The target is an RHS repeat protein from Xanthomonadaceae, possibly a single domain of it: MFRQFYDNGVVKRQQLSYDPQGRLVQVLQALPDNEWRVLETSTYDAAGRVTERRQYADDGTAKHIDVNHYDANGRLIDQLAYGIPQGGLDPQVDEEGNPLPDNGFEGLSLLTTTTYQQAGNTAIGYDSADRLRGYRYQVLRNEQGSGASSPDGYTHTYRTTYQGADSYLTSTVTGTSTNSNYKTSNSTSTYDVWGQLESVRERTPGTGVEDRVRIFSLDQAGNILRRTEGQSDQAKHLDGDVWLR

The starting binder is a 126-residue nanobody (VHH): QVQLQESGGGLVQAGGSLRLSCAASGGSLGIYKMAWFRQAPGKAREFAAGIDFEDGSTDYEDSVKGRFTISRDNAKNTMYLQMNSLKPEDTAVYYCAASTVYISGRFNEARYYQYWGKGTQVTVSS

Folding the sequences together gives this model.
């Protein structure tokens, strides 16, 4: 199947390929010289859940691979991200010049993992209502071009507690990190009867200062009309939320 | 960076035994899993045995089950492979592999190990 569209002042031509179940498995992008290159591939399990997505640079080399693993009930066990580390690709040979095993990820390095389930760890996994109790985000390597300044591997650990029923749900996320550049923080999210985010209250532990609160005004379609927020020194990680990383 | 050091390889007659060791050092993250992979001449590197450093669970390639035993010492970040009843087809370079991230239930795939040793030669004569 072919498509043509306008993107940022340039006409793009793509060829889309589907499996027998109608799921997208490959995207080719046209080059100026009547050539086609792989832009993206996707792989699925028997239940139709994406297990791998591979992305390629303009020169045809792989640049990023996401891997998802699921349990028998279709819940995420973990997610892995492979890419090009800040120092460039790792050698594909040992010190004596012998090839290292093909890792199946086109020579890309494991950069990060997110663990949603870990046997024997009651702080990580799902509760009886299939809500995430906590997860661990490990950064082994910073990705090339990310602007990250932390050179060593580090771990973020997130705990989530829930209060309330299906309506007026409140979730509290507590984030800690082995990276000294990230402060321990708390975030409490309140959701309306439609499941839309209504407010976020942030706390900076050990400061004694008032909680930082973000309150959202939404239209009927769920678009943010207004956002009110206080300042936090954790705000620099992702729009002001350090515990989201 | 985690560094892996294998030892214990050598020449042994068929039916004999060897014990391999792999010590992990360095790095800012703890070891979650370790494994032995082996590569015979002209063949691809293949899984032999793996162990989870948290719960001690193990996995073995079918051709080595009952003859090889993998074990760990968490205090030393060291893995061991006891190889008994060795056969000429066990002749290979044995590589230690380690993972510093939790990947549930995944022992036998090289793609889930981030650190590799130089290998130690095991040669089984007939």
């Amino acid at each position: 199947m072919f498509r043509q569209f306008y993107d940022n002042g340039v006409v793009k031509r793509q060829q889309l390929s589907y499996d027998p179940q109608g799921r997208l498995v490959q995207v080719l992008q046209a080059l100026p010289d009547n050539e086609w290159r792989v832009l993206e591939t996707s792989t699925y399990d028997a239940a139709g859940r994406v297990t791998e997505r591979r992305q390629y640079a303009d020169d045809g080399t792989a640049k990023h691979i996401d891997v998802n693993h699921y349990d028998a009930n279709g819940r995420l066990i973990d997610q892995l991200a492979y890419g090009i580390p800040q120092g460039g690709l790792d050698p594909q040979v040992d010190e004596e010049g012998n090839p290292l095993p093909d890792n199946g990820f086109e020579g890309l390095s494991l950069l990060t993992t997110t663990t949603y389930q870990q046997a024997g760890n009651t702080a990580i996994g799902y509760d009886s209502a299939d809500r995430l109790r906590g997860y661990r985000y490990q950064v082994l390597r910073n990705e090339q071009g990310s602007g990250a300044s932390s050179p060593d591997g580090y771990t973020h650990t997130y705990r989530t507690t829930y209060q309330g029923a299906d309506s007026y749900l409140t979730s509290t996320v507590t984030g800690t990190s082995t990276n000294s550049n990230y402060k321990t923080s708390n975030s409490t999210s309140t959701y309306d009867v439609w499941g839309q985010l209504e407010s976020v209250r942030e706390r900076t532990p050990g400061t004694g200062v008032e909680d930082r609160v973000r309150i959202f005004s939404l239209d009927q379609a769920g678009n943010i009309l207004r956002r009110t927020e206080g300042q936090s020194d954790q705000a620099k990680h992702l729009d002001g939320d350090v515990w989201l990383r | 960076q985690v560094q892996l050091q294998e030892s214990g390889g050598g020449l042994v007659q068929a039916g004999g035994s060897l014990r391999l060791s792999c010590a992990a050092s360095g790095g800012s993250l703890g070891i979650y899993k370790m494994a032995w992979f082996r590569q015979a001449p002209g063949k691809a590197r293949e899984f032999a045995a793996g162990i989870d450093f948290e719960d001690g669970s193990t996995d073995y390639e079918d051709s080595v089950k009952g003859r090889f035993t993998i074990s760990r010492d968490n205090a030393k970040n060291t893995m061991y492979l006891q190889m008994n009843s060795l056969k000429p087809e066990d002749t290979a370079v044995y590589y230690c592999a380690a993972s510093t991230v939790y990947i549930s239930g995944r022992f036998n795939e090289a793609r889930y190990y981030q650190y590799w040793g130089k290998g130690t030669q095991v040669t089984v004569s007939s």

Numbering is sequential along each chain and follows no antibody scheme. All structures and binding outcomes described here are computed predictions, not experimental measurements.

The site is a surface of target strands, carrying His69, Leu80, Thr115, Arg136 and Gln138, together with loops bearing Phe105, Gln118 and Leu140. The nanobody meets it mainly through CDR3, with further contacts from CDR1, CDR2 and the framework. The starting design is the first running best.

Trial 1 swaps Thr100 to Ser and Tyr102 to Asn in CDR3, and the calculation disfavors the pair. Beforehand, the Thr100 backbone hydrogen-bonds to target Gln138, and the Tyr102 ring rests against target Thr115 and Gln118. The variant cannot be placed reliably on the target, and the effects of the two swaps cannot be separated.

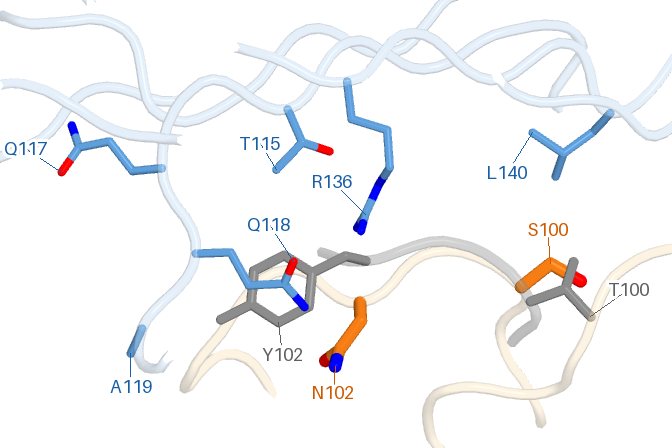
Thr100 to Ser and Tyr102 to Asn near target Thr115, Gln118 and Arg136, with old side chains gray, new ones orange and target residues blue. Each close-up shows one of several predicted models, with close polar atoms joined by dashes; the description keeps to bonds found in a majority of the models.

In trial 2, CDR3 Arg106 goes to Tyr, and the modelled interface improves. Arginine lies against target His69, whereas tyrosine only grazes it, so the local contacts do not explain the gain. Elsewhere, binder Ser28 picks up a hydrogen bond to the backbone of target Asp152. Tyr106 joins the running best.

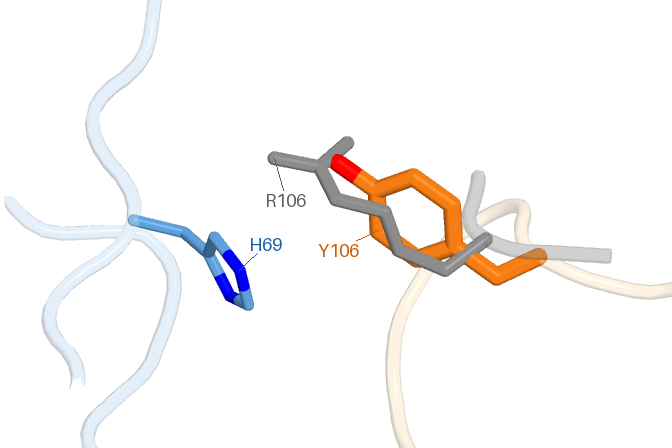
Arg106 to Tyr beside target His69.

Trial 3, Tyr102 to Asp, is predicted to impair binding severely. Tyrosine contacts target Thr115 and Gln118, and its backbone hydrogen-bonds to target Gln138. The aspartate variant has no dependable placement, but a short, charged side chain may be costly to strip of water here.

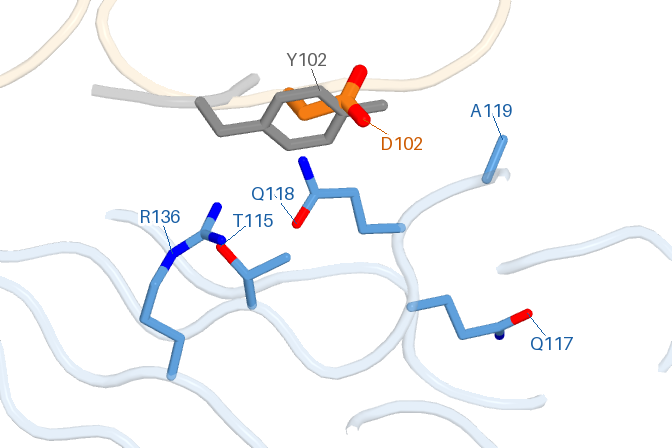
Tyr102 to Asp among target Thr115, Gln118 and Arg136.

Trial 4 takes CDR1 Tyr32 to Leu, and the modelled interface deteriorates. Tyrosine brushes target Arg136 and Gln138, while leucine holds no lasting contact. Binder Val101 trades target Gln138 for Leu110, binder Gln114 leaves target Leu140, and the new Ser28 bond disappears. A peripheral residue may thus help position the rest of the interface.

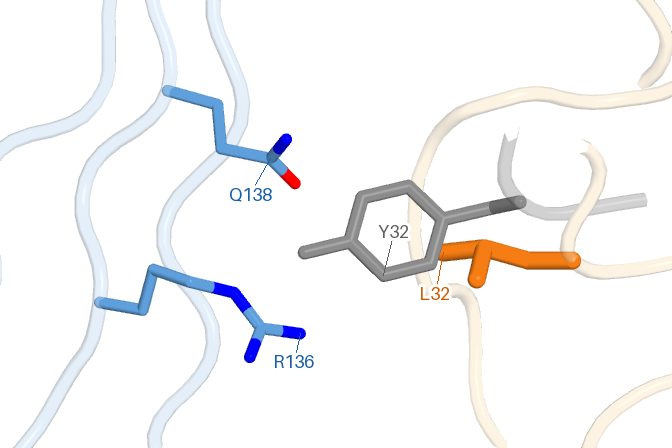
Tyr32 to Leu near target Arg136 and Gln138.

Swapping CDR3 Tyr112 to Leu in trial 5 is strongly disfavored by the calculation. Tyrosine hydrogen-bonds to target His69 and sits against both that residue and target Leu80. Leucine has neither the hydroxyl nor the flat ring, which plausibly explains why no convincing complex emerges.

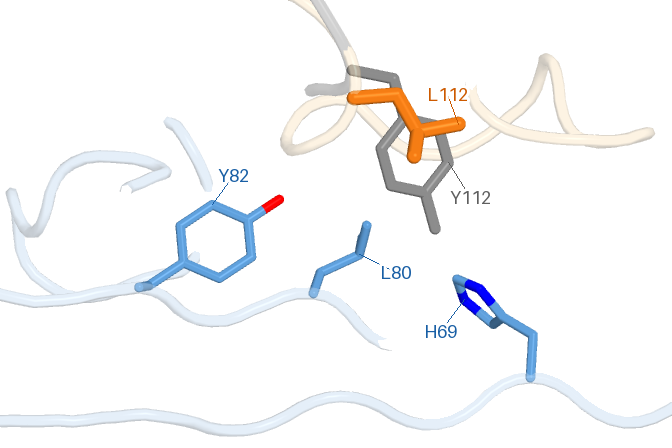
Tyr112 to Leu with target His69, Leu80 and Tyr82.

Trial 6 changes CDR3 Arg111 to Leu, and the modelled interface deteriorates sharply. Arginine lies along target Asn103 and Phe105. The variant's position is uncertain, but the outcome suggests that a shorter hydrophobic group cannot stand in for arginine's long chain and flat, charged tip.

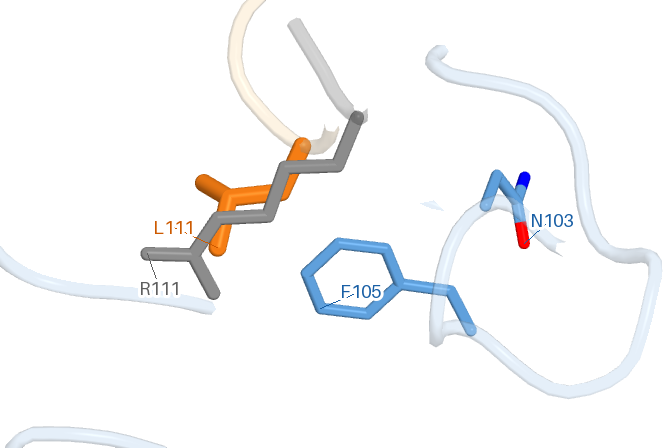
Arg111 to Leu beside target Asn103 and Phe105.

Trial 7 combines Val101 to Ala with Ser104 to Thr in CDR3 and is predicted to improve binding. Valine contacts target Thr113, Gln138 and Leu140, and alanine keeps close contact only with Leu140. Where serine skims target Ile77 and Asp78, Thr104 hydrogen-bonds through its backbone to Asp78 and also bonds to the backbone of target Gln117. Binder Thr100 regains its backbone bond to target Gln138, although the bond from Ser28 to target Asp152 is lost. The loop may seat more closely, but neither swap can be credited alone. Both are carried forward.

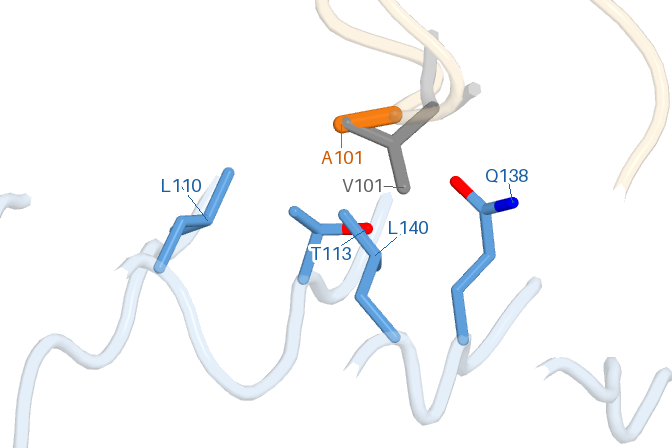
Val101 to Ala among target Leu110, Thr113, Gln138 and Leu140.

In trial 8, CDR1 Leu29 goes to Tyr and CDR3 Ile103 to Glu, a pair the calculation strongly disfavors. Leu29 nestles against target Leu140, Gly153 and Tyr154, and Ile103 against target Leu80. No reliable arrangement is found afterwards. Extra bulk in the first patch or a charge in the second could each be responsible.

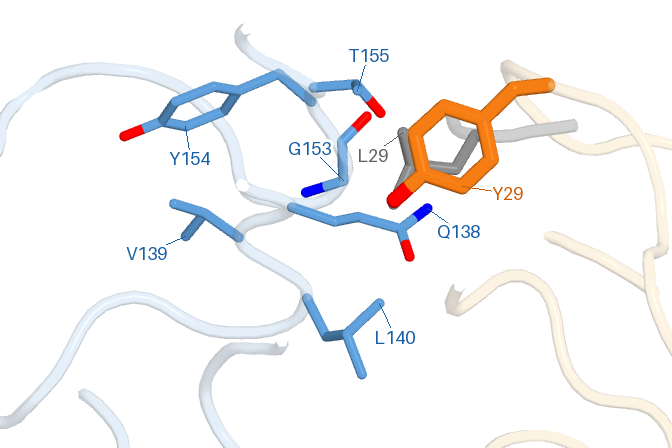
Leu29 to Tyr near target Leu140, Gly153 and Tyr154.

Trial 9, Arg111 to Ile, is predicted to impair binding. Isoleucine retains arginine's contact with target Phe105 and adds a backbone hydrogen bond to target Tyr82. These contacts do not account for the decline, and an extra bond evidently need not mean a better modelled interface.

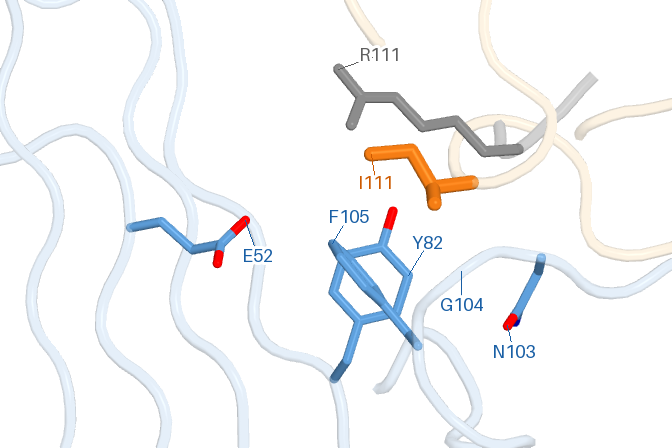
Arg111 to Ile with target Glu52, Tyr82 and Phe105.

With Tyr32 to Leu and Tyr102 to Lys in trial 10, the modelled interface deteriorates greatly. Binder position 32 still just reaches target Gln138. Lys102 keeps tyrosine's backbone bonds to target Thr115 and Gln138, but its packing shifts from Thr115 to target Arg136, bringing two positive groups together. Binder Arg111 also ends up near target Arg54, while binder Leu29 and Gln114 lose contact with target Gly153 and Leu140, respectively. Repulsion may contribute, though Leu32 was already disfavored alone.

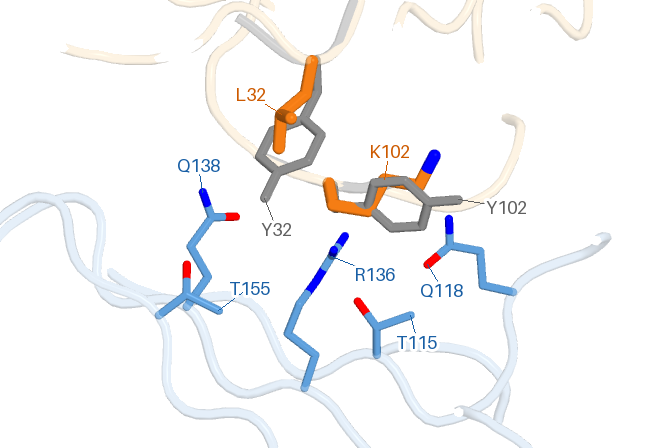
Tyr32 to Leu and Tyr102 to Lys near target Thr115, Gln118, Arg136 and Gln138.

Trial 11 swaps Tyr102 to Ala and is favored by the calculation. The ring's contacts with target Thr115 and Gln118 go, yet the backbone bonds to target Thr115 and Gln138 remain. Binder Ile103 gains contact with target Asp78, while binder Ala101 and Gln114 ease away from target Leu140. The backbone appears to matter most here, and the earlier Asn, Asp and Lys variants may have suffered from their polar groups or partner swaps more than from losing the ring. Ala102 enters the running best.

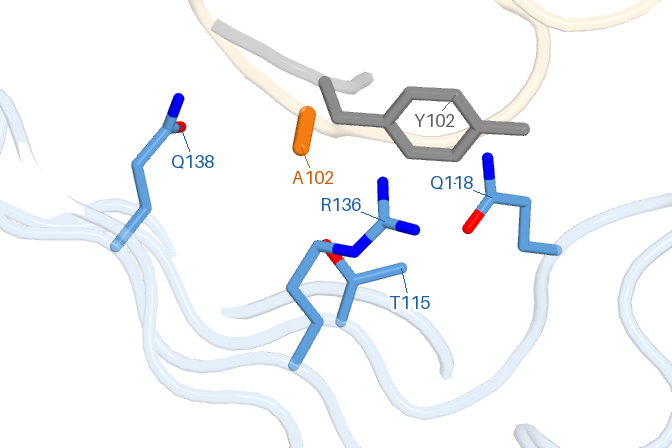
Tyr102 to Ala among target Thr115, Gln118, Arg136 and Gln138.

Trial 12, CDR1 Gly30 to Pro, leaves predicted binding essentially unchanged. Neither residue makes a persistent contact with the target, so the stiffer proline backbone seems tolerated without being useful. The running best keeps glycine.

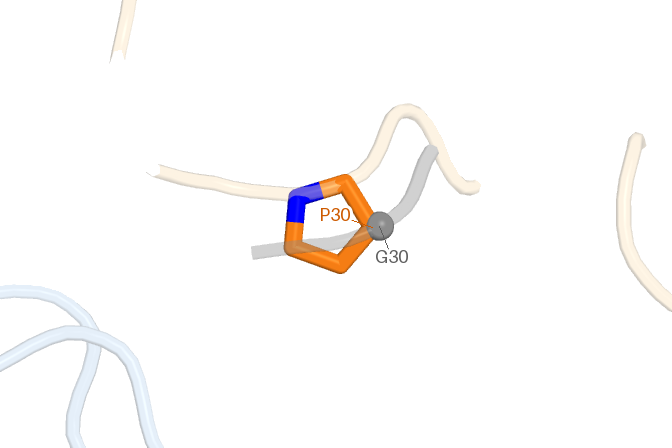
Gly30 to Pro, with no target residue near enough to draw.

Trial 13 pairs CDR1 Ser28 to Thr with CDR3 Arg111 to Lys, and the calculation disfavors it. Position 28 stays in glancing contact with target Asp152 and Gly153. In the running best, Arg111 forms a salt bridge with target Glu52 and lies against target Asn103 and Phe105. Lysine loses the bridge and only skims the surface. New contacts appear, including a hydrogen bond from binder Tyr106 to target Asp78, but binder Ile103 leaves target Asp78 and Leu80, and Tyr112 loses its bond to target His69. Positive charge alone seems insufficient at 111, although the second swap clouds that inference.

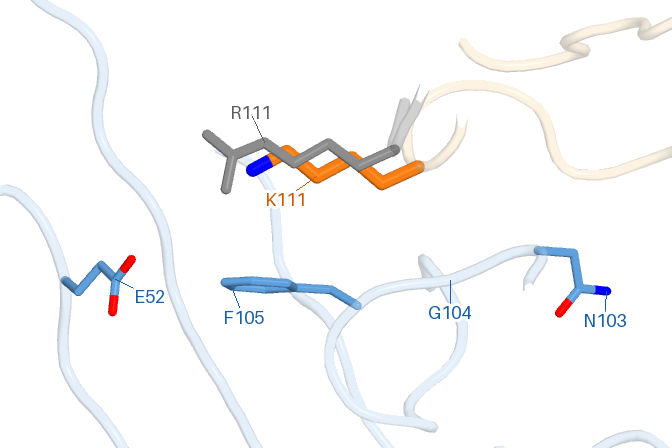
Arg111 to Lys beside target Glu52, Asn103 and Phe105.

In trial 14, Ala101 to Gln and Tyr106 to Gln are together predicted to impair binding greatly. Ala101 lightly touches target Leu110, Thr113, Gln138 and Leu140, and binder Tyr106 by now rests against target His69. The variant has no trustworthy placement. Crowding at 101 and loss of the ring at 106 are both possible causes.

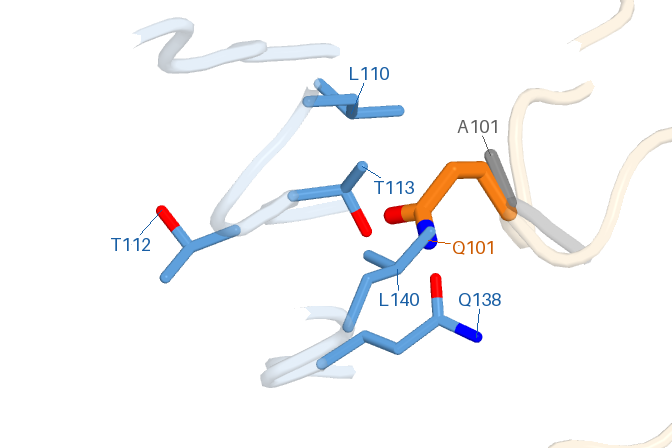
Ala101 to Gln, laid onto the earlier design's pose, with target Leu110, Thr113, Gln138 and Leu140.

Trial 15 takes Tyr106 to Glu, and the modelled interface deteriorates sharply. The contact with target His69 vanishes, and glutamate finds no stable partner. Losing the aromatic surface probably matters, and nearby target Asp78 may repel the new negative charge.

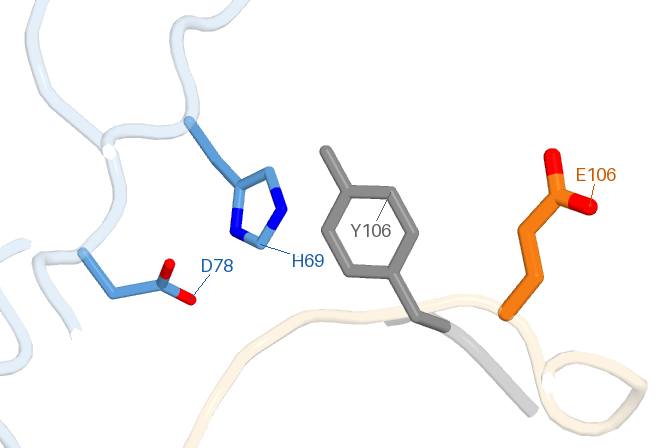
Tyr106 to Glu near target His69 and Asp78.

The overall best is the design from trial 11, carrying Val101 to Ala, Tyr102 to Ala, Ser104 to Thr and Arg106 to Tyr. The calculation favors it over the start by a wide margin, although confidence in its modelled interface is only moderate.

Its sequence is: QVQLQESGGGLVQAGGSLRLSCAASGGSLGIYKMAWFRQAPGKAREFAAGIDFEDGSTDYEDSVKGRFTISRDNAKNTMYLQMNSLKPEDTAVYYCAASTAAITGYFNEARYYQYWGKGTQVTVSS

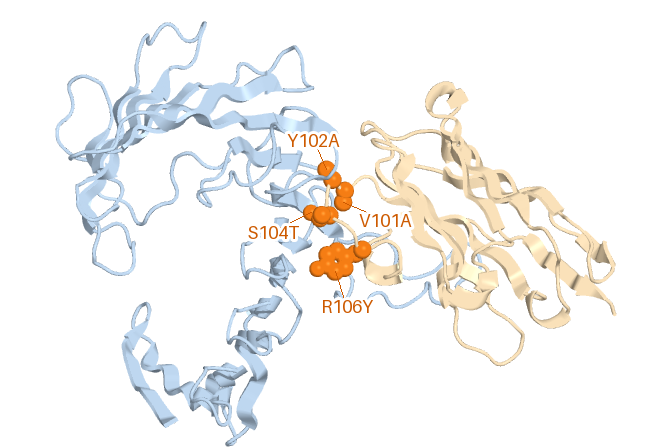
The whole final complex, with the target pale blue, the binder pale orange and side chains that differ from the start as orange spheres.

Against this target, the predictions favor a CDR3 that hydrogen-bonds through its backbone, from binder position 100 to target Gln138 and from 102 to target Thr115 and Gln138. Small, uncharged alanine suits 102, and Ala101 is favored in combination with Thr104. On the target's His69 and Leu80 patch, the preferred binder residues are tyrosines at 106 and 112, alongside hydrophobic Ile103. Arginine is the best residue tried at 111, where it can reach target Glu52 while lying against Asn103 and Phe105.

Outside CDR3, binder Leu29 covers target Leu140, Gly153 and Tyr154, though it and Ile103 are only tested together. Tyr32 is preferred to leucine despite its light contact. Binder Glu54, never varied, forms a salt bridge with target Arg136 and a hydrogen bond with target Gln118. The predictions argue against aspartate at 102, glutamate at 106, leucine at 112 and aliphatic residues at 111. Less certainly, because the evidence comes from paired swaps, they also discourage lysine at 102 or 111, a negative charge at 103 and added bulk at 29 or 101.